# Design review: a minibinder for ribosome-binding factor A

The target is ribosome-binding factor A from the Terrabacteria group.

Target sequence: MAYGKAHLEAQLKRALAEEIQALEDPRLFLLTVEAVRLSKDGSVLSVYVEAFREEEGALRALSRAERRLVAALARRVRMRRLPRLEFLPWRASPA

Starting binder: SELEEEAERAIKKMKKYQKEYFELAKELEEDDSEEIKERMEEILEYLIKDFERWVELMEELENQ

Backbone model:
């Protein structure tokens, strides 16, 4: 599914990038959200990121913030269901 | 606590530097200026120093 899903993913990417910066966590400064991919059933959002320095620390900080980030997405983007978030380094994204 | 307050100040400095970095990145798109590139590199050095200080503070707080 490419048309409606792609627009939703763009909305989620934008919202997520803004909410990550709102965390004001130094491990996440200059971190960019490169892509997001929503699973077919909407249960998992794969979030591909590029960290500025400490990749493992950044990924752990994002995972610790998962509940807060999901709640923030729910306030900003209409979704059929609330996904879990899976944070992955951008270099691990499919080619 | 005083350690927590110092950590908050470090975060505020890093936020200010991050904002300036992104603003310069926008300017660089319109003006491929060596002066802008040099300032951006300087900001990264400050961010790294502030980040290292913040890590030290967090480790100290965890050991209390």
């Amino acid at each position: 599914m490419a048309y409606g899903k792609a627009h939703l993913e763009a909305q989620l990417k934008r919202a997520l990038a803004e909410e990550i910066q709102a965390l004001e966590d130094p491990r996440l400064f200059l971190l960019t959200v490169e892509a997001v991919r929503l699973s077919k059933d909407g249960s998992v959002l794969s979030v591909y990121v590029e960290a500025f320095r400490e990749e493992e620390g950044a990924l752990r900080a994002l995972s610790r913030a998962e509940r807060r980030l999901v709640a923030a997405l729910a306030r900003r983007v209409r979704m059929r269901r609330l996904p879990r978030l899976e944070f992955l380094p951008w270099r691990a994204s499919p080619a | 606590s005083e350690l927590e307050e110092e950590a908050e100040r470090a975060i505020k400095k890093m936020k200010k530097y991050q904002k300036e970095y992104f603003e310069l990145a926008k300017e660089l798109e319109e003006d491929d200026s060596e002066e802008i590139k040099e300032r951006m590199e300087e900001i990264l050095e400050y961010l790294i120093k502030d980040f290292e200080r913040w890590v030290e503070l967090m480790e100290e707080l965890e050991n209390q």

Every structure and binding verdict here comes from computation, and none from experiment.

## The target's Phe52 and Leu30 loops

Given L44K/I48N, the first candidate is expected to far surpass the starting design in binding. Both positions, on the binder's second helix, still lie against the target's Phe52, but Asn48 hydrogen-bonds to the target's Arg53, which isoleucine only leaned on. Polar side chains may suit this partly charged patch, though neither mutation can be credited separately. This candidate becomes the incumbent.

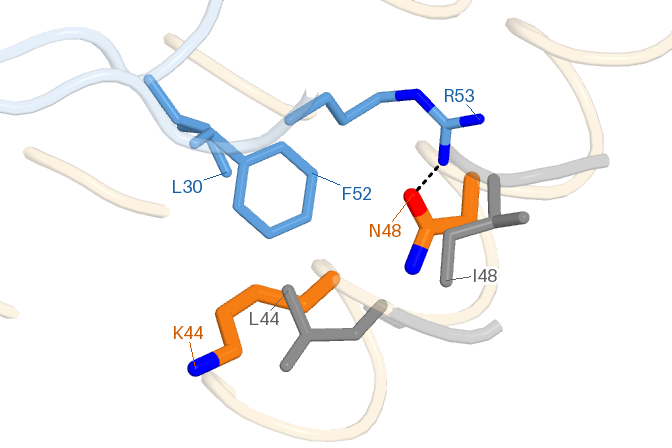
L44K/I48N near the target's Leu30, Phe52 and Arg53, with old side chains in gray, new ones in orange and target residues in blue. In every panel, a dashed line is a polar contact in that particular model; only those that persist from model to model count as bonds in the text.

The Y21R candidate is predicted to perform far worse than the incumbent. Tyr21, on the first helix, rests against the target's Leu30, while arginine finds no steady partner. The binder's Gln18 and Phe22 also lose Leu30, and Phe22 shifts toward the target's Ala17 and Glu18. The tyrosine ring probably anchors this hydrophobic cluster, and it stays.

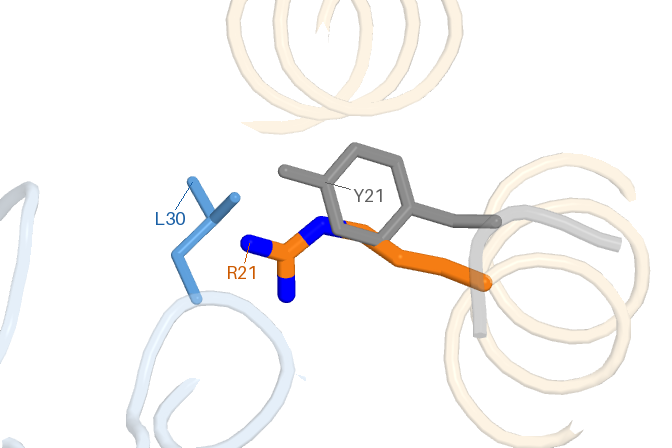
Y21R beside the target's Leu30.

Q18H looks, in the model, like a much worse binder than the incumbent and is dropped. The binder's Gln18 hydrogen-bonds to the backbone of the target's Gln21 and Leu30 and lies against Phe29 and Leu30. With histidine, the binder cannot be placed reliably, so there are no new contacts to compare.

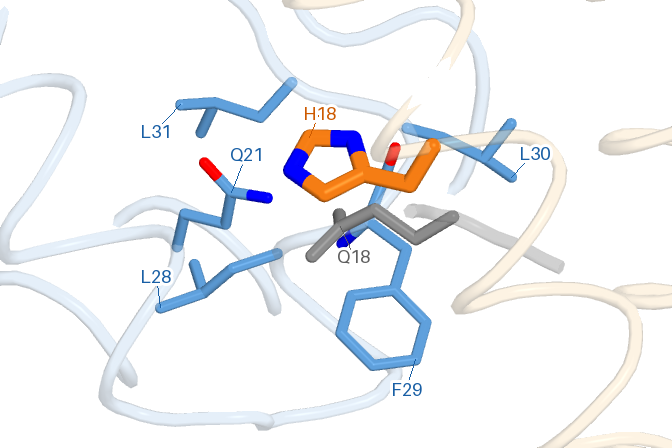
Q18H near the target's Gln21, Phe29 and Leu30.

## Around the target's Arg53 and Pro26

Introduced into the incumbent, E52S produces a predicted loss in binding and is set aside. Glutamate and serine both only graze the target's Arg53, and the binder's Leu47 loses touch with the target's Phe52. Removing a negative charge near the arginine may be the cost, though the contacts say little.

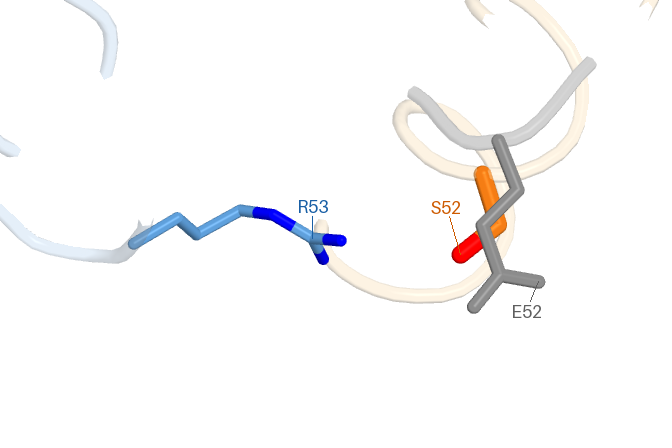
E52S beside the target's Arg53.

The prediction is that F51A greatly weakens binding. The binder's Phe51 spans the target's Pro26, Arg27 and Arg53, whereas alanine reaches only Arg53. A methyl group presumably leaves the ring's space empty, and the incumbent stands.

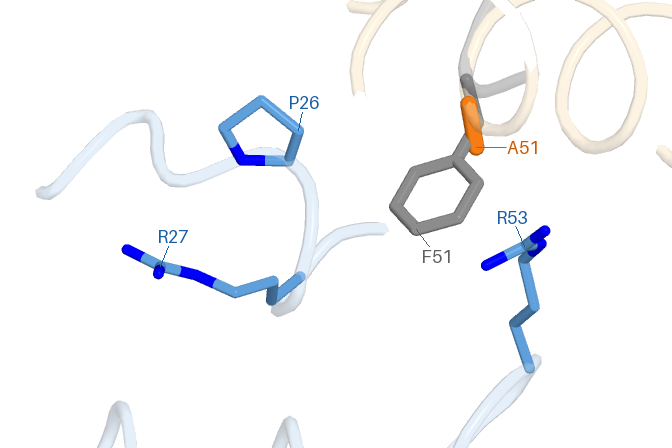
F51A near the target's Pro26, Arg27 and Arg53.

With F51Y, the binder's modelled hold on the target tightens. Tyrosine keeps the target's Pro26 and Arg53, though not Arg27. Taken with the alanine result, this suggests that the site wants an aromatic ring. The hydroxyl may suit the polar surroundings, but no new hydrogen bond explains the gain. Tyr51 joins the incumbent.

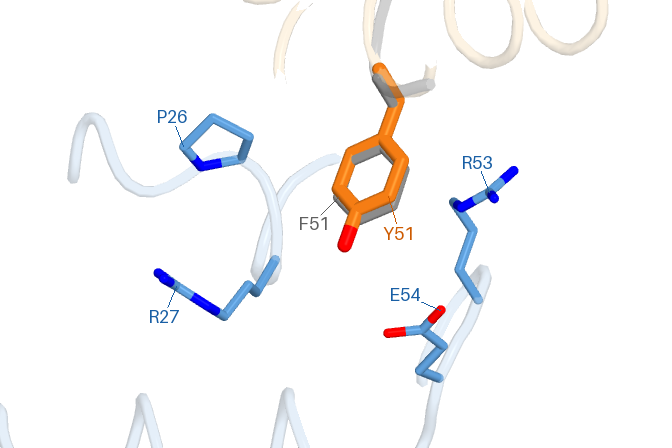
F51Y among the target's Pro26, Arg27, Arg53 and Glu54.

Given I11A, the candidate is expected to fall short of the incumbent. The binder's Ile11 covers the target's Pro26 and Phe29, which alanine merely brushes. Nearby, the binder's Lys15 trades its Glu24 salt bridge and Ala22 backbone bond for bonds to the target's Gln21 and Leu23 backbone. Hydrophobic bulk seems to seat the helix, so Ile11 remains.

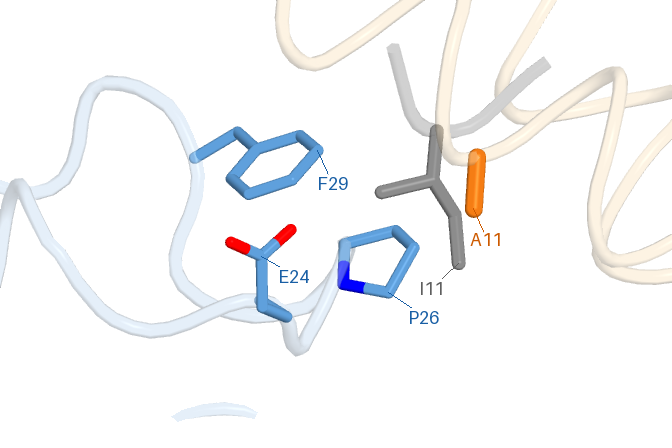
I11A near the target's Glu24, Pro26 and Phe29.

## The target's Gln21–Leu30 backbone and Arg53 edge

The Q18L/N48L candidate is computed to perform far worse than the incumbent and is discarded. Leucine side chains cannot make the hydrogen bonds that Gln18 forms with the target's backbone or Asn48 with its Arg53. The model settles on no dependable placement, and the loss cannot be divided between the mutations.

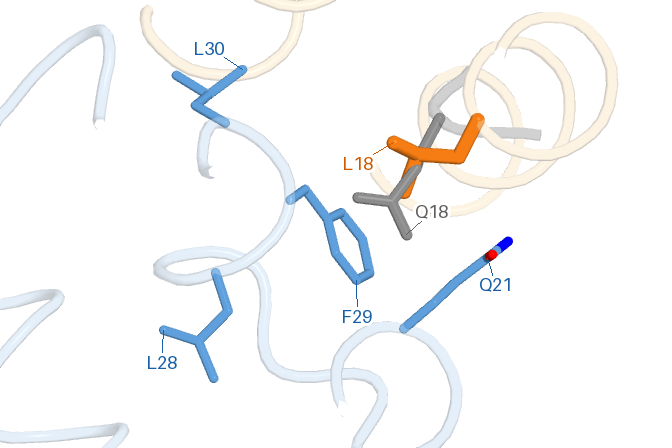
Q18L near the target's Gln21, Phe29 and Leu30.

Q18H, now alongside Tyr51, looks like a far worse binder in the prediction and is not kept. His18 bonds to the target's Leu30 backbone but only touches Gln21, and the binder's Lys15 loses its bond to the target's Ala22. A rigid imidazole apparently cannot bridge the backbone as glutamine's flexible amide does.

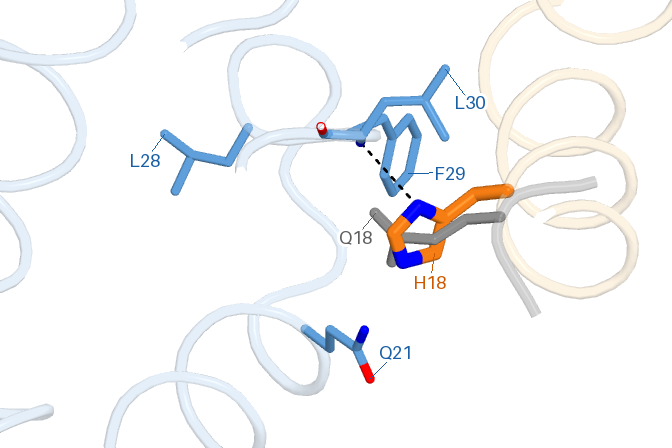
Q18H beside the target's Gln21, Leu28, Phe29 and Leu30.

Introducing V55E produces a predicted gain in binding. The binder's Val55 has no steady target contact, while glutamate just reaches the target's Arg53. So light a contact suggests charge attraction more than packing. Glu55 is carried into the incumbent.

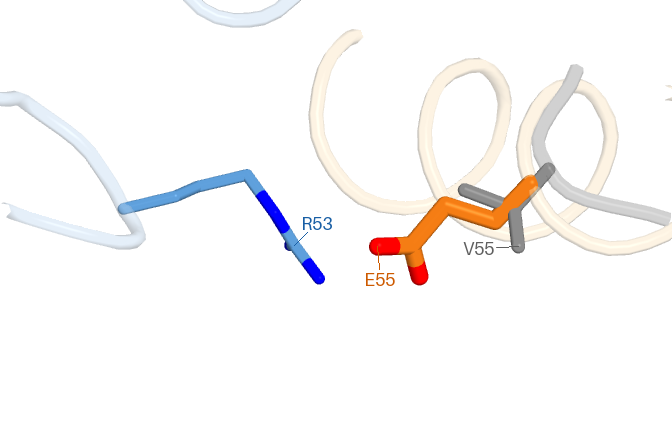
V55E beside the target's Arg53.

The model's guess is that Q18H/E52S sharply weakens binding. At the target's Arg53, Ser52 and the backbone of Asn48 gain hydrogen bonds, and Glu55 forms a salt bridge. However, His18 misses the target's Gln21 backbone and Lys15 releases Ala22. The added bonds apparently do not compensate, and neither mutation is kept.

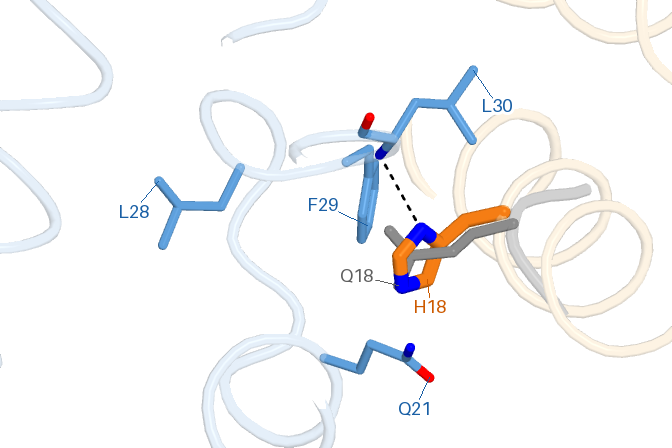
Q18H near the target's Gln21, Phe29 and Leu30.

With Q18H/K26R, the predicted hold on the target loosens greatly, leaving the incumbent in place. Binder position 26 has no steady target contact as lysine or arginine. Histidine is the likelier cause: the backbone bonds to the target's Gln21 and Ala22 disappear, as does the contact between the binder's Phe22 and that glutamine.

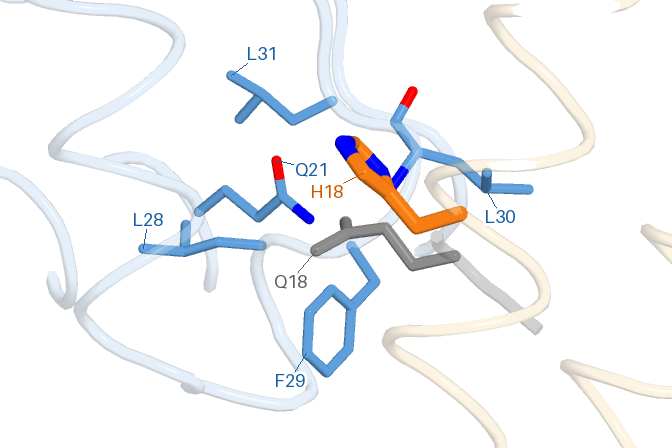
Q18H near the target's Gln21 and its Leu28–Leu31 stretch.

Given Q18H/E62A, the candidate is expected to fall far short of the incumbent and is also dropped. Position 62, near the binder's C-terminus, stays clear of the target either way. The same contacts vanish as in the previous candidate, again implicating His18.

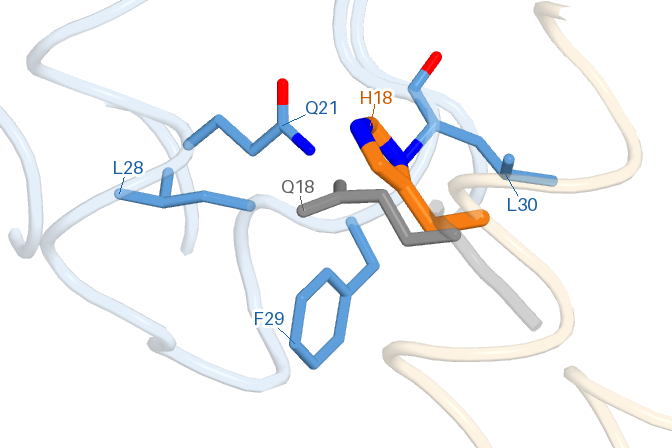
Q18H among the target's Gln21, Leu28, Phe29 and Leu30.

## Along the binder's first helix

The A7L/Y17L candidate is predicted to perform on par with the incumbent, which stays. Neither position engages the target steadily before or after. The binder's Ile11 and Leu47 lose contact with the target's Phe29, at no evident cost.

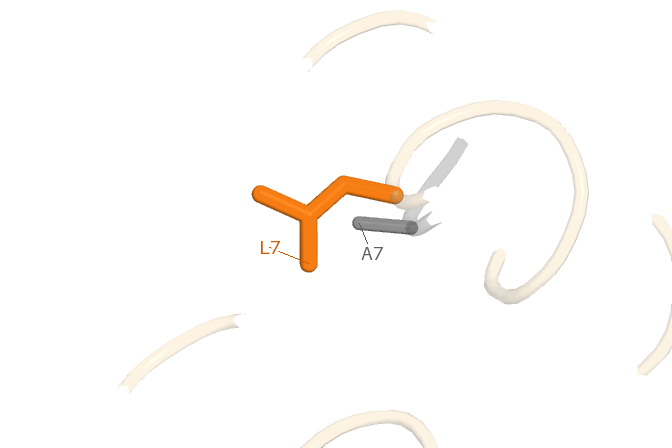
A7L, with no target residue close enough to be drawn.

Q18H alone, on the incumbent carrying Glu55, looks like a much worse binder in the model and is rejected. His18 touches the target's Gln21, Phe29 and Leu30 and keeps the Leu30 backbone bond, yet the Gln21 and Ala22 backbone bonds are missing. Histidine is thus enough to produce a large loss without a partner mutation.

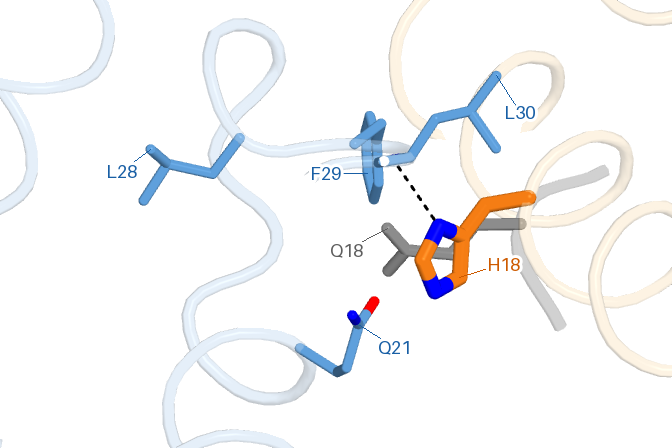
Q18H beside the target's Gln21, Phe29 and Leu30.

Introduced into the incumbent, Q18H/K19D produces a predicted loss, though a milder one than Q18H alone. Binder position 19 has no steady target contact as either residue. His18 now hydrogen-bonds to the side chain of the target's Gln21, which may partly replace the backbone bond, but Lys15 still loses the target's Ala22. The incumbent remains.

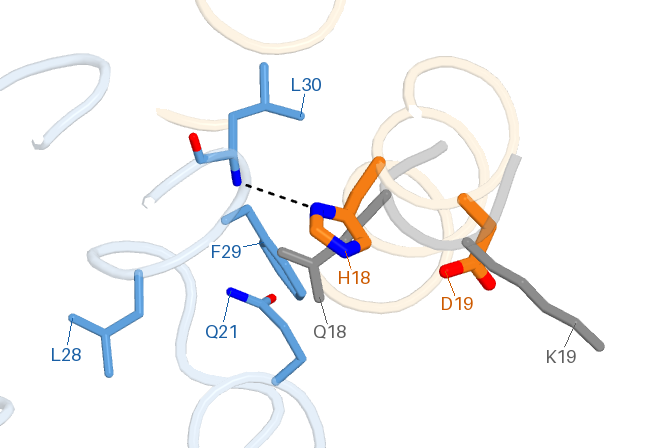
Q18H near the target's Gln21, Leu28, Phe29 and Leu30.

I11A/Q18H is predicted to weaken binding greatly and is not adopted. Ala11 hardly reaches the target's Pro26 and Phe29, and His18 makes neither of glutamine's backbone bonds. A new salt bridge from the binder's Glu52 to the target's Arg53 does not appear to offset these losses.

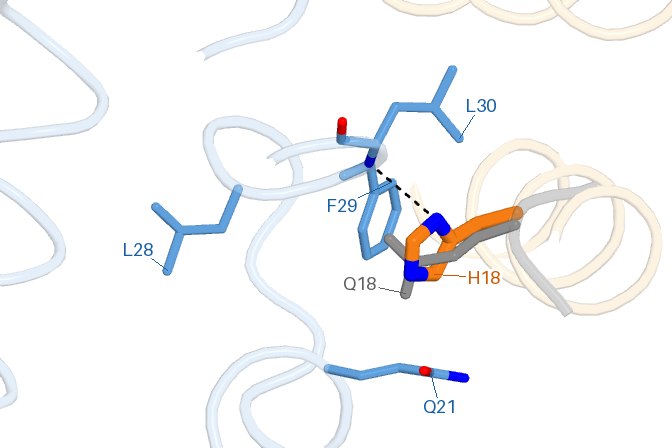
Q18H close to the target's Gln21, Phe29 and Leu30.

With Y17L, the modelled hold on the target is essentially unchanged. Neither side chain steadily meets the target, and no other contact shifts. The position appears tolerant, and the incumbent keeps Tyr17.

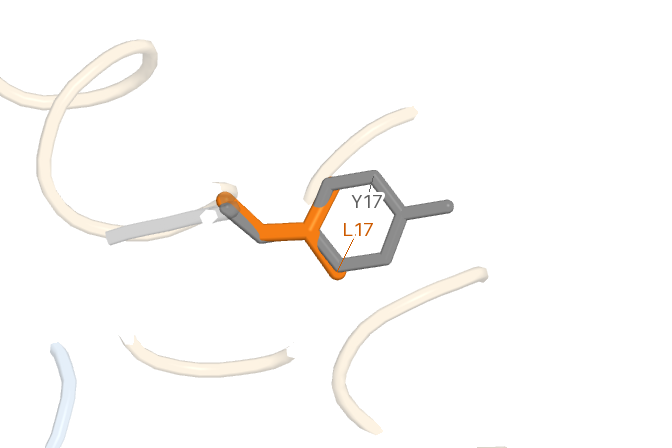
Y17L, with no target residue near enough to be shown.

Given A10V, the candidate is expected to roughly equal the incumbent and is not carried forward. Binder position 10 stays off the interface. Tyr51 gains contact with the target's Arg27 while Leu47 loses its Phe29 and Phe52 contacts, changes that may cancel out.

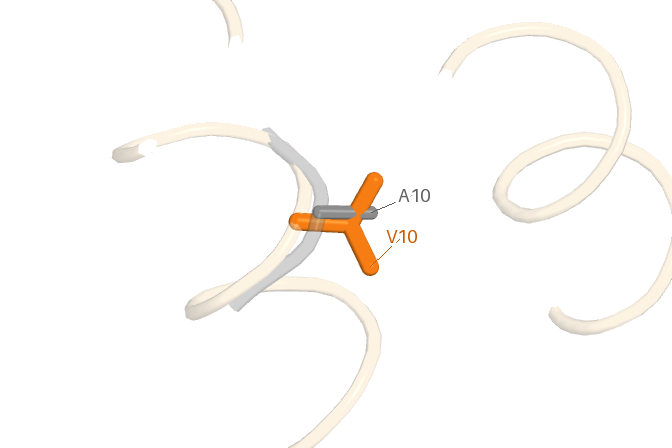
A10V, with no target residue within drawing range.

## The whole interface

The best design carries L44K/I48N/F51Y/V55E. It is predicted to bind far better than the starting design, with a confidently modelled interface.

Final binder: SELEEEAERAIKKMKKYQKEYFELAKELEEDDSEEIKERMEEIKEYLNKDYERWEELMEELENQ

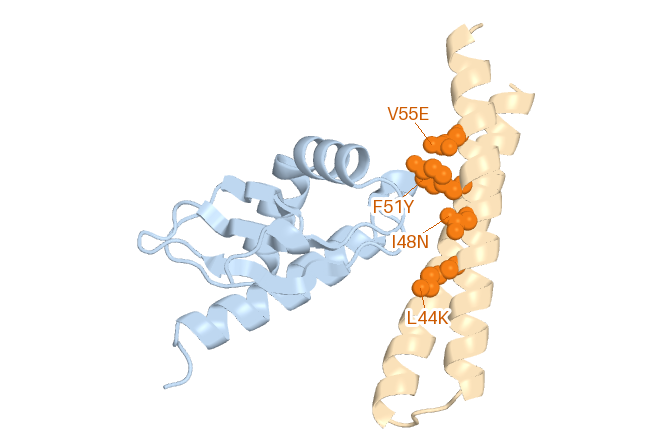
The final complex, with the target in pale blue, the binder in pale orange and side chains that differ from the start as orange spheres.

On the binder's first helix, the predictions favor glutamine at 18, bridging the target's Gln21 and Leu30 backbone, with Lys15 bonded to the target's Ala22. They also favor a bulky hydrophobic residue at 11 over the target's Pro26 and Phe29, and tyrosine at 21 against its Leu30. The binder's Met14, Phe22, Leu47 and Trp54 complete the nonpolar surface, although no candidate mutates them.

On the second helix, they favor an aromatic ring at 51, preferably tyrosine, between the target's Pro26 and Arg53. Around the target's Phe52 and Arg53, they prefer polar and charged side chains: Lys44 and Asn48 as a pair, and glutamates at 52 and 55.

The predictions argue against histidine at 18, leucines at 18 and 48 together, arginine at 21, alanine at 11 or 51, and serine at 52. The hydrophobic substitutions tried at 7, 10 and 17 offer no predicted gain.